# Substitutions in a minibinder against protein-L-isoaspartate O-methyltransferase

Target, protein-L-isoaspartate O-methyltransferase: MIIFVMIDPKVLDVMKKVKREDFLPDEYKKYAKADEPIPIGYGQTNSQPTTVAIMTTALDVKPHHKVLEVGTGSGWQAAILSKLARKVITIERIPELYRRAKNKLKNYKNVKVVLGNGYYGYKEEAPYDRIIVTAAARTIPKPLVEQLKDDGKMVIPVGTGVQRLLVVNKKGVIKDLGLFRFVPLHES

Starting binder: MSKEEARRRIREALPRIEEALERGNSKEAMRILAVAMGLSPDPTEEEFKKKVNEYLNKELVEKIRKLLRKNFAKGKGGMFEFNYVDE

Folding the sequences together gives this model.
């Protein structure tokens, strides 16, 4: 079955203003215009722009929302979310990526960058209107579901090898956006 | 219209879809595809989704996805996208 998705015009507008190259290592900035994942070190990538557009559209962020991002990476997704949401909490487990992203995001006043294991969310700021996970989970993490508001949604890739990109609420899976590939989400 | 005829019409429309996407007009690209599938040029999203699933095969979807993604990175596409539920 073929999944047809419309991309939210507000997401497209924000992506034009939040320059991808500003979130890339200097040696990779020249590849910013390619619709491909770009290495950022430590086995991690700055996500493919089409993937970012699809996930951010499906997340359905409103201006009053508090959003948790699991897997800060380069910080580019967090910067995009900062233009759509009231507040963004973004959590990164890799110390060097955390430091780089915190520096890149220092002028985004509604973004909090946290060092930690995002599998367990971030209870200090919970609950969240929206959660986005940018790394492949083996199964849907129970701690993240528990940290959603009652009317909240999460966008999360699930599976090993090739993932299904799912939209999930507290009651279960509400949409399947099809097959994608992501770096693994570490549970430990 | 038969699936074979719809697919022939879509293949014939690919150059015009590509040209529209290269101009940054993904709405026109969607309209051209709609007409190729036997829809009005301005179908509802539901009507469009139904015909996509009725007529498009993996070959045609991949050709259109390549065009969309090539132009998305250049800031010239992006109104719509395709993906798969199954391998």
């Amino acid at each position: 079955m073929i999944i047809f998705v419309m991309i939210d015009p507000k997401v497209l507008d924000v992506m034009k203003k939040v320059k991808r190259e500003d979130f890339l290592p200097d040696e990779y900035k020249k590849y910013a215009k390619a619709d491909e994942p770009i290495p950022i070190g430590y086995g991690q990538t700055n996500s493919q722009p089409t993937t970012v557009a699809i996930m951010t559209t499906a997340l359905d962020v409103k201006p009053h929302h508090k959003v948790l991002e699991v897997g800060t990476g380069s910080g580019w997704q967090a910067a995009i979310l900062s233009k759509l949401a009231r507040k963004v909490i973004t959590i990164e487990r890799i110390p060097e990526l955390y430091r780089r992203a915190k520096n890149k995001l220092k002028n985004y006043k509604n973004v909090k960058v946290v060092l930690g294991n995002g599998y367990y969310g971030y209870k200090e700021e919970a609950p969240y209107d929206r959660i986005i996970v940018t790394a492949a989970a083996r199964t849907i993490p129970k701690p993240l579901v528990e940290q959603l508001k009652d009317d909240g949604k999460m966008v999360i890739p699930v599976g090993t090898g090739v993932q299904r990109l799912l939209v999930v609420n507290k009651k279960g899976v509400i949409k399947d956006l099809g097959l994608f590939r992501f770096v693994p989400l570490h549970e430990s | 219209m038969s699936k074979e005829e719809a697919r022939r019409r879509i293949r014939e429309a690919l150059p015009r879809i590509e040209e529209a996407l290269e101009r940054g007009n993904s709405k026109e690209a969607m309209r051209i595809l709609a007409v190729a599938m036997g829809l009005s040029p301005d179908p509802t999203e539901e009507e469009f989704k139904k015909k996509v699933n009725e007529y498009l095969n993996k070959e045609l979807v991949e050709k259109i996805r390549k065009l969309l993604r090539k132009n998305f990175a250049k800031g010239k596409g992006g109104m719509f996208e395709f993906n798969y539920v199954d391998e």

All structures here are computed rather than measured, so every effect on binding is a prediction.

## Step 1: Glu45 to Ala, Phe72 to Trp, Phe82 to Leu

With these three substitutions, the binder ranks lower than the starting design. Trp72 keeps the helical contacts of Phe72 and adds target Asp35. However, Ala45 loses target Met6 and only grazes Phe4, while Leu82 loses target Ile2. Thinner packing around the target's N-terminal strand may outweigh the larger ring.

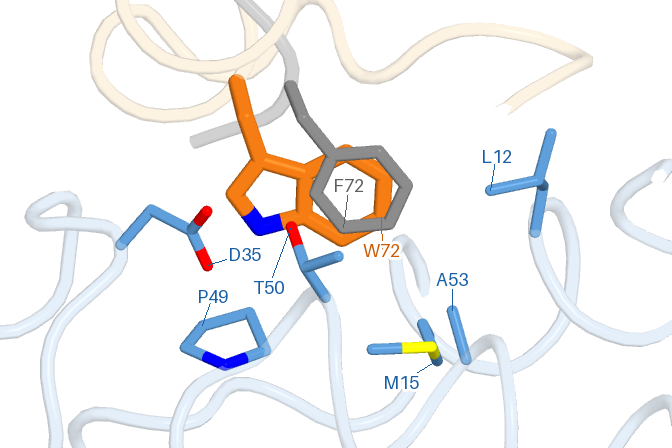
Phe72 to Trp near target Leu12, Met15, Asp35 and Pro49, with the old side chain gray, the new one orange and target residues blue. Dashes in these pictures mark polar contacts in a single prediction; a bond that most other predictions lack is treated as absent in the text.

## Step 2: Phe72 to His, Phe82 to Met, Asn83 to Leu

Predicted binding is sharply reduced, and no reliable complex emerges. The substitutions remove aromatic packing on the target's helices and strand, along with the hydrogen bonds from Asn83 to the backbone of target Leu177 and Leu179. Their individual costs cannot be separated.

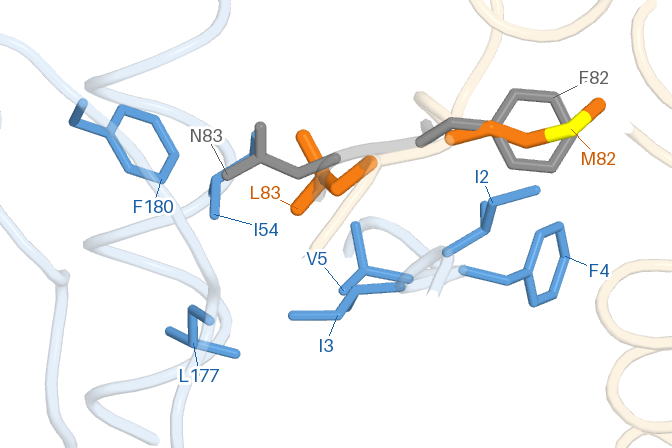
Asn83 to Leu and Phe82 to Met, overlaid on the earlier pose, near target Ile2, Phe4, Leu177 and Phe180.

## Step 3: Met79 to Ile, Phe80 to Tyr, Glu87 to Asp

This variant ranks worse, and its placement is uncertain. In the current lead, Met79 packs against target Met6, Phe80 against Phe4, and Glu87 against Leu179. A hydroxyl at position 80 could be awkward in such nonpolar surroundings, although that remains conjecture.

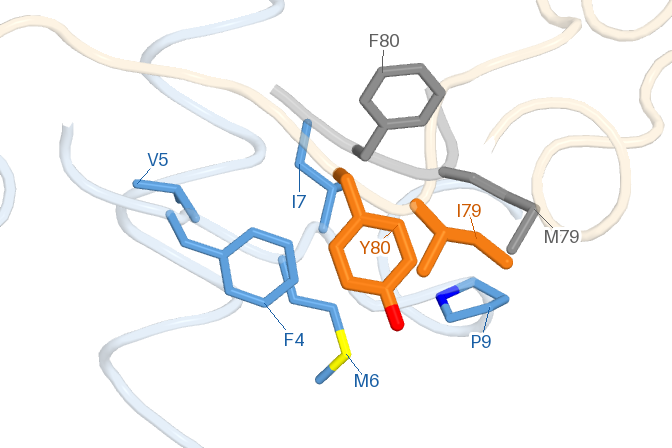
Met79 to Ile and Phe80 to Tyr beside target Phe4, Met6 and Ile7.

## Step 4: Glu81 to Ser

Predicted binding is essentially unchanged, and the substitution is set aside. Serine gives up packing on target Thr50 and Ile54 but keeps the backbone hydrogen bond to Val5. This position in the binder's strand appears to contribute mainly through its backbone.

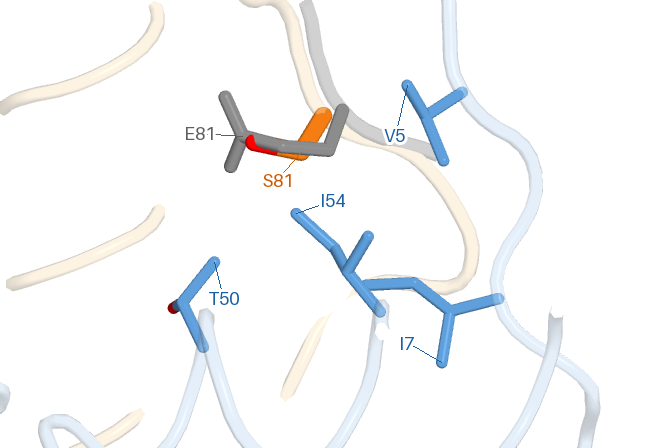
Glu81 to Ser near target Val5, Thr50 and Ile54.

## Step 5: Arg69 to Ile, Asn83 to His, Asp86 to Arg

The combination is predicted to impair binding and yields no dependable structure. Arg69 had rested on target Asp35, and Asn83 had bonded to the target's backbone. Asp86 had formed a salt bridge with target Arg164, an attraction that arginine could turn into repulsion.

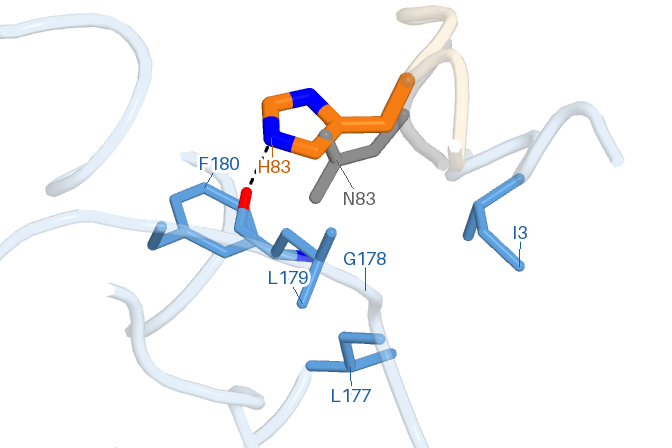
Asn83 to His beside target Ile3 and Leu177 through Phe180.

## Step 6: Glu45 to Gln, Leu56 to Glu, Gly78 to Arg

The design comes out behind in the prediction, with its binding geometry unresolved. Glu45 had packed on target Phe4 and Met6. The loop residues Leu56 and Gly78 had only brushed target Ile2 and Ile7/Leu12, respectively, and adding charges beside these hydrophobic groups may be unfavorable.

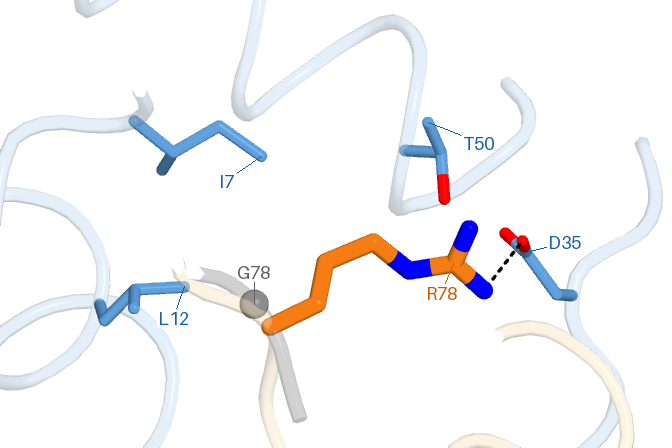
Gly78 to Arg near target Ile7, Leu12, Asp35 and Thr50.

## Step 7: Met79 to Gln

The variant ranks about level with the current lead, which stays in place. Glutamine loses the packing on target Met6 while preserving the backbone hydrogen bond to Ile7, suggesting that the methionine's hydrophobic contact is dispensable.

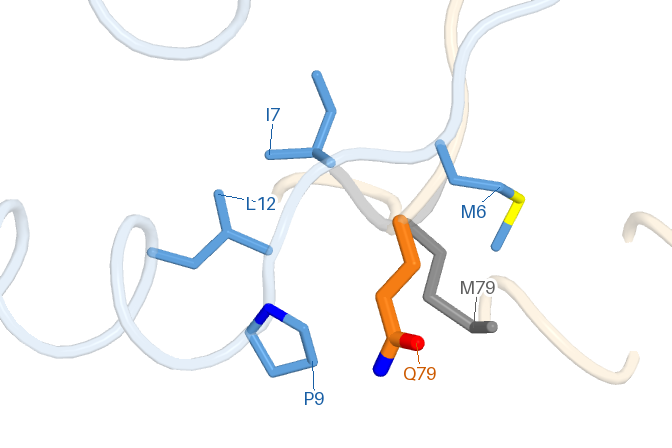
Met79 to Gln near target Met6, Ile7, Pro9 and Leu12.

## Step 8: Val85 to Ala

Predicted binding is improved, and this design becomes the current lead. Just beyond the binder's strand, alanine packs on target Met1 and Ile3 as valine did, and its backbone still bonds to Met1 and Arg164. A smaller side chain may fit more easily, but the unchanged contacts do not explain the gain.

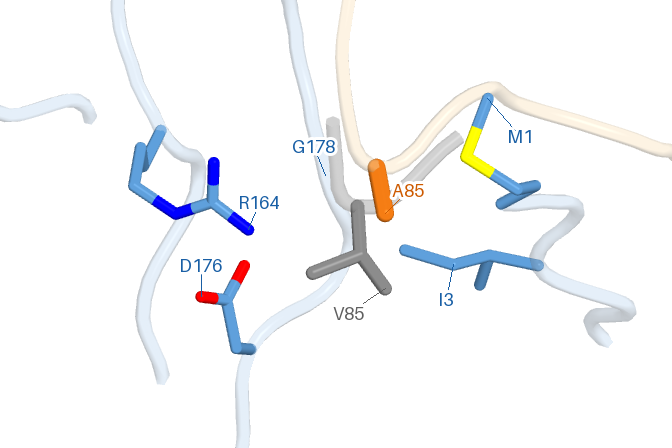
Val85 to Ala beside target Met1, Ile3 and Arg164.

## Step 9: Met79 to Gln, Glu81 to Ser, Asn83 to Gln

Together these rank higher, and all three are carried forward. Gln79 now packs on target Pro9 and Leu12 instead of Met6, and Ser81 again releases Thr50 and Ile54. Gln83 loses the hydrogen bonds to target Leu177 and Leu179 but retains packing on Phe180 and backbone pairing with Ile3.

The first two substitutions were individually neutral in the starting design. That points toward Gln83, though a joint effect, perhaps involving Ala85, is equally possible.

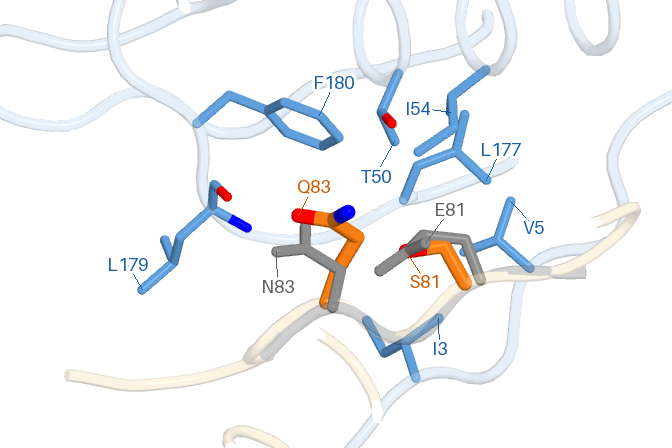
Asn83 to Gln and Glu81 to Ser near target Ile3, Val5, Ile54 and Phe180.

## Step 10: Arg69 to Lys, Phe82 to Tyr, Glu87 to Asp

Although chemically conservative, these substitutions rank far worse and leave no credible complex. They alter residues that touched target Asp35, Ile2/Phe4 and Leu179, respectively. Burying the hydroxyl of Tyr82 among nonpolar groups is one plausible cost.

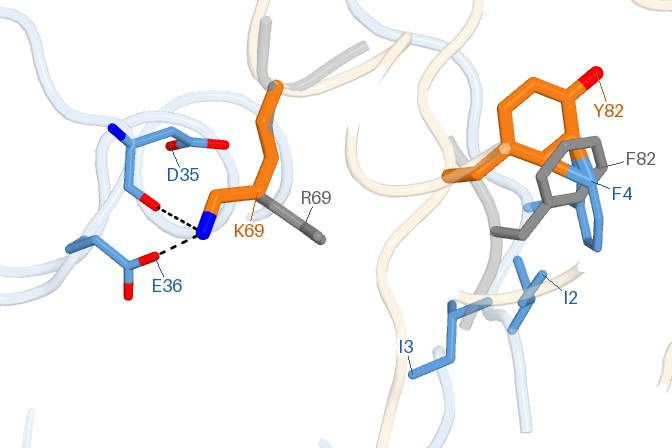
Phe82 to Tyr and Arg69 to Lys near target Ile2, Phe4 and Asp35.

## Step 11: Arg69 to Gln, Gln83 to Thr, Tyr84 to Pro

This set is predicted to impair binding severely. Gln69 and Thr83 gain hydrogen bonds to the backbone of target Asp35 and Leu177, respectively. Pro84 keeps the backbone bond to target Leu179 but loses the tyrosine's packing on Ile2. Proline also suits strands poorly, so strain may contribute.

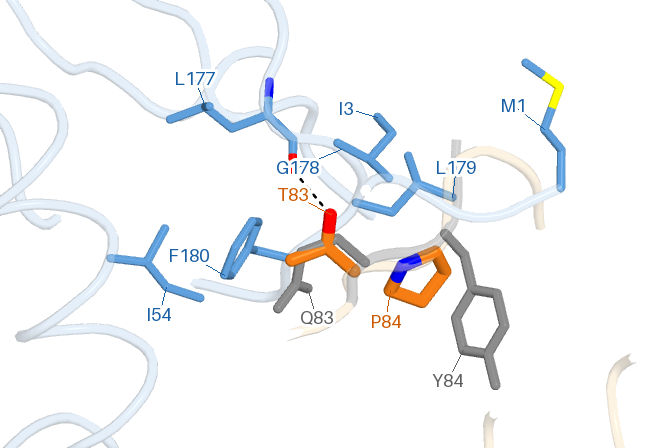
Gln83 to Thr and Tyr84 to Pro near target Ile3, Leu177, Leu179 and Phe180.

## Step 12: Val61 to Ile, Gly78 to Lys, Asp86 to Thr

The variant falls far behind in the prediction, even though Lys78 forms a salt bridge with target Asp35 and a hydrogen bond with Thr50. Ile61 still packs on target Ile2, Thr86 loses a marginal contact with Arg164, and binder Gln79 leaves target Pro9. The loop may need glycine's flexibility, but the contacts give no clear cause.

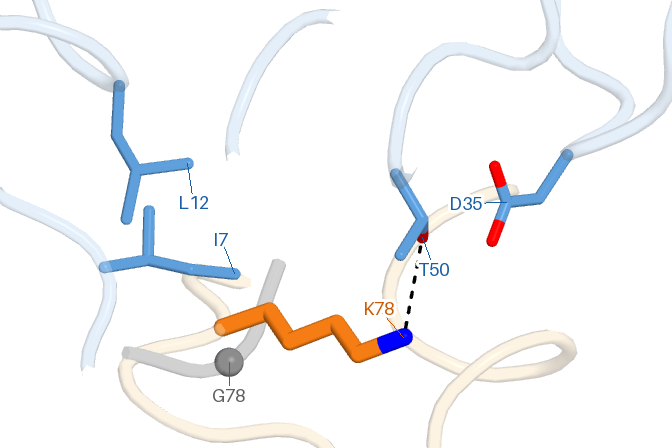
Gly78 to Lys near target Ile7, Leu12, Asp35 and Thr50.

## Step 13: Tyr84 to Trp

Predicted binding is greatly reduced. Tryptophan preserves both the packing on target Ile2 and the backbone bond to Leu179, so lost contacts cannot account for the result. Together with the proline variant, this suggests a site sensitive to side-chain shape.

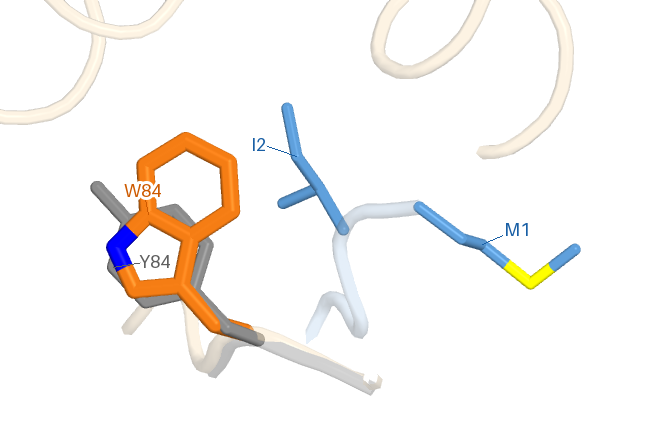
Tyr84 to Trp beside target Met1 and Ile2.

## Step 14: Met30 to Lys

This substitution in the binder's second helix ranks lower. Methionine packs on target Phe4 and Met6, whereas lysine retains only Phe4. Placing a charge at this hydrophobic patch probably adds to the cost of the lost packing.

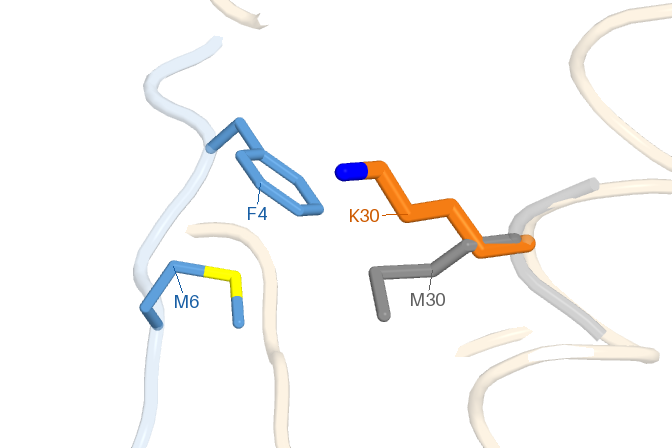
Met30 to Lys beside target Phe4 and Met6.

## Step 15: Phe48 to Tyr, Asp86 to Asn, Glu87 to Leu

The resulting design ranks worse. Tyr48 still packs on target Phe4, Asn86 remains peripheral, and Leu87 adds target Val162 to its contact with Leu179. These contacts do not explain the decline, which might reflect the new hydroxyl or the removal of negative charge near target Arg164.

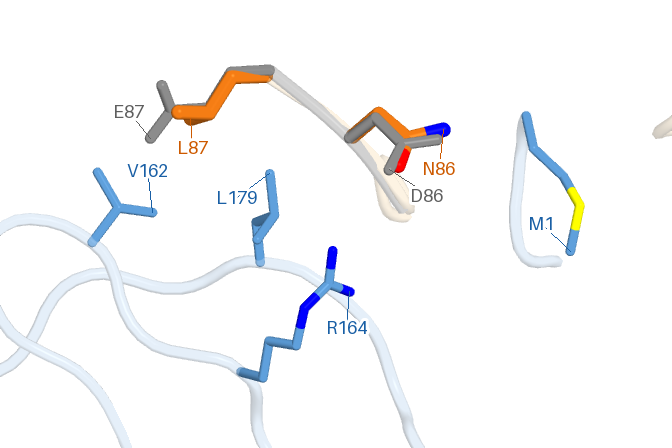
Glu87 to Leu and Asp86 to Asn near target Val162, Arg164 and Leu179.

## Step 16: Glu45 to Asp, Phe82 to Pro, Gln83 to Asp

Predicted binding is much reduced, and the binder has no well-defined position. Glu45 had no stable contact to lose. Pro82, however, removes the ring that packed on target Ile2 and Phe4 and probably distorts the strand, while Asp83 introduces charge where glutamine met target Phe180.

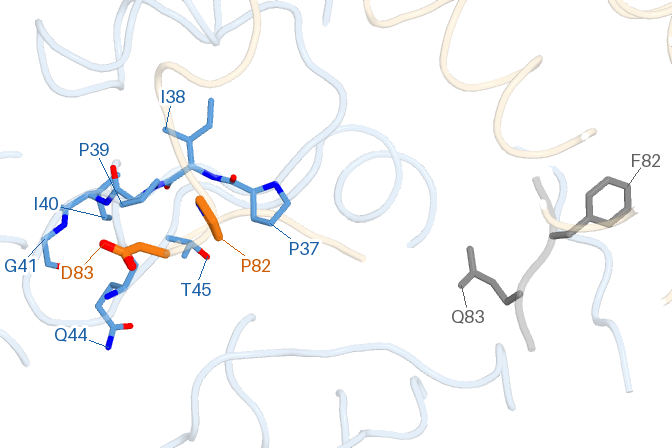
Gln83 to Asp and Phe82 to Pro, overlaid on the earlier pose, with target Pro37 through Gly41, Gln44 and Thr45.

## Step 17: Asn53 to Gln, Ile64 to Leu, Gly77 to Pro

This combination comes out ahead in the prediction and is retained. Gln53 still packs on target Met1 but loses the hydrogen bond to the backbone of Ile2, and position 64 has no persistent target contact before or after. Pro77 packs on target Leu12, which glycine only skimmed, and may stiffen the loop. Binder Val52 also gains target Phe4. No single substitution can be credited.

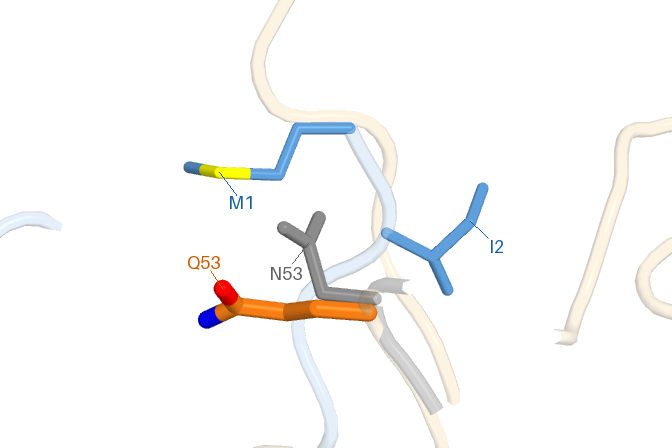
Asn53 to Gln beside target Met1 and Ile2.

## The resulting design and the target's preferences

The best design carries Gln53, Leu64, Pro77, Gln79, Ser81, Gln83 and Ala85. It ranks far higher than the start, and its interface is predicted with confidence.

Final binder: MSKEEARRRIREALPRIEEALERGNSKEAMRILAVAMGLSPDPTEEEFKKKVQEYLNKELVEKLRKLLRKNFAKGKPGQFSFQYADE

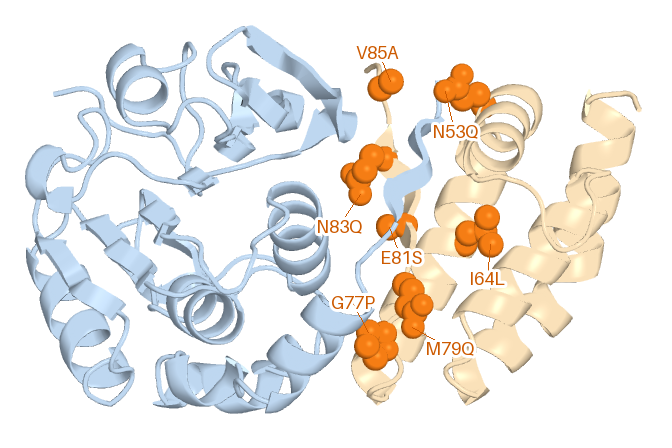
The final complex, with the target pale blue, the binder pale orange and side chains that differ from the start as orange spheres.

The predictions favor a binder that pairs with the target's N-terminal strand, with the backbones of binder positions 79, 81, 83 and 85 bonding to target Ile7, Val5, Ile3 and Met1. Polar side chains serve at the first three positions, and alanine is preferred to valine at 85. Binder Tyr84, favored over tryptophan, adds a backbone bond to target Leu179.

Around target Ile2, Phe4 and Met6, the models favor nonpolar packing from binder Met30, Phe48, Val52, Val61, Phe80 and Phe82. At the edges, the best design places Phe72 on target Asp35 and Pro49, Arg69 on Asp35, Pro77 on Leu12 and an acidic Asp86 against Arg164.

The predictions argue most directly against lysine at binder position 30 and tryptophan at 84. Proline within the strand, tyrosine in place of the packing phenylalanines, basic residues at 78 and loss of the acid at 86 also look unfavorable, though each appears only in combination. Extra hydrogen bonds or salt bridges do not by themselves ensure better predicted binding.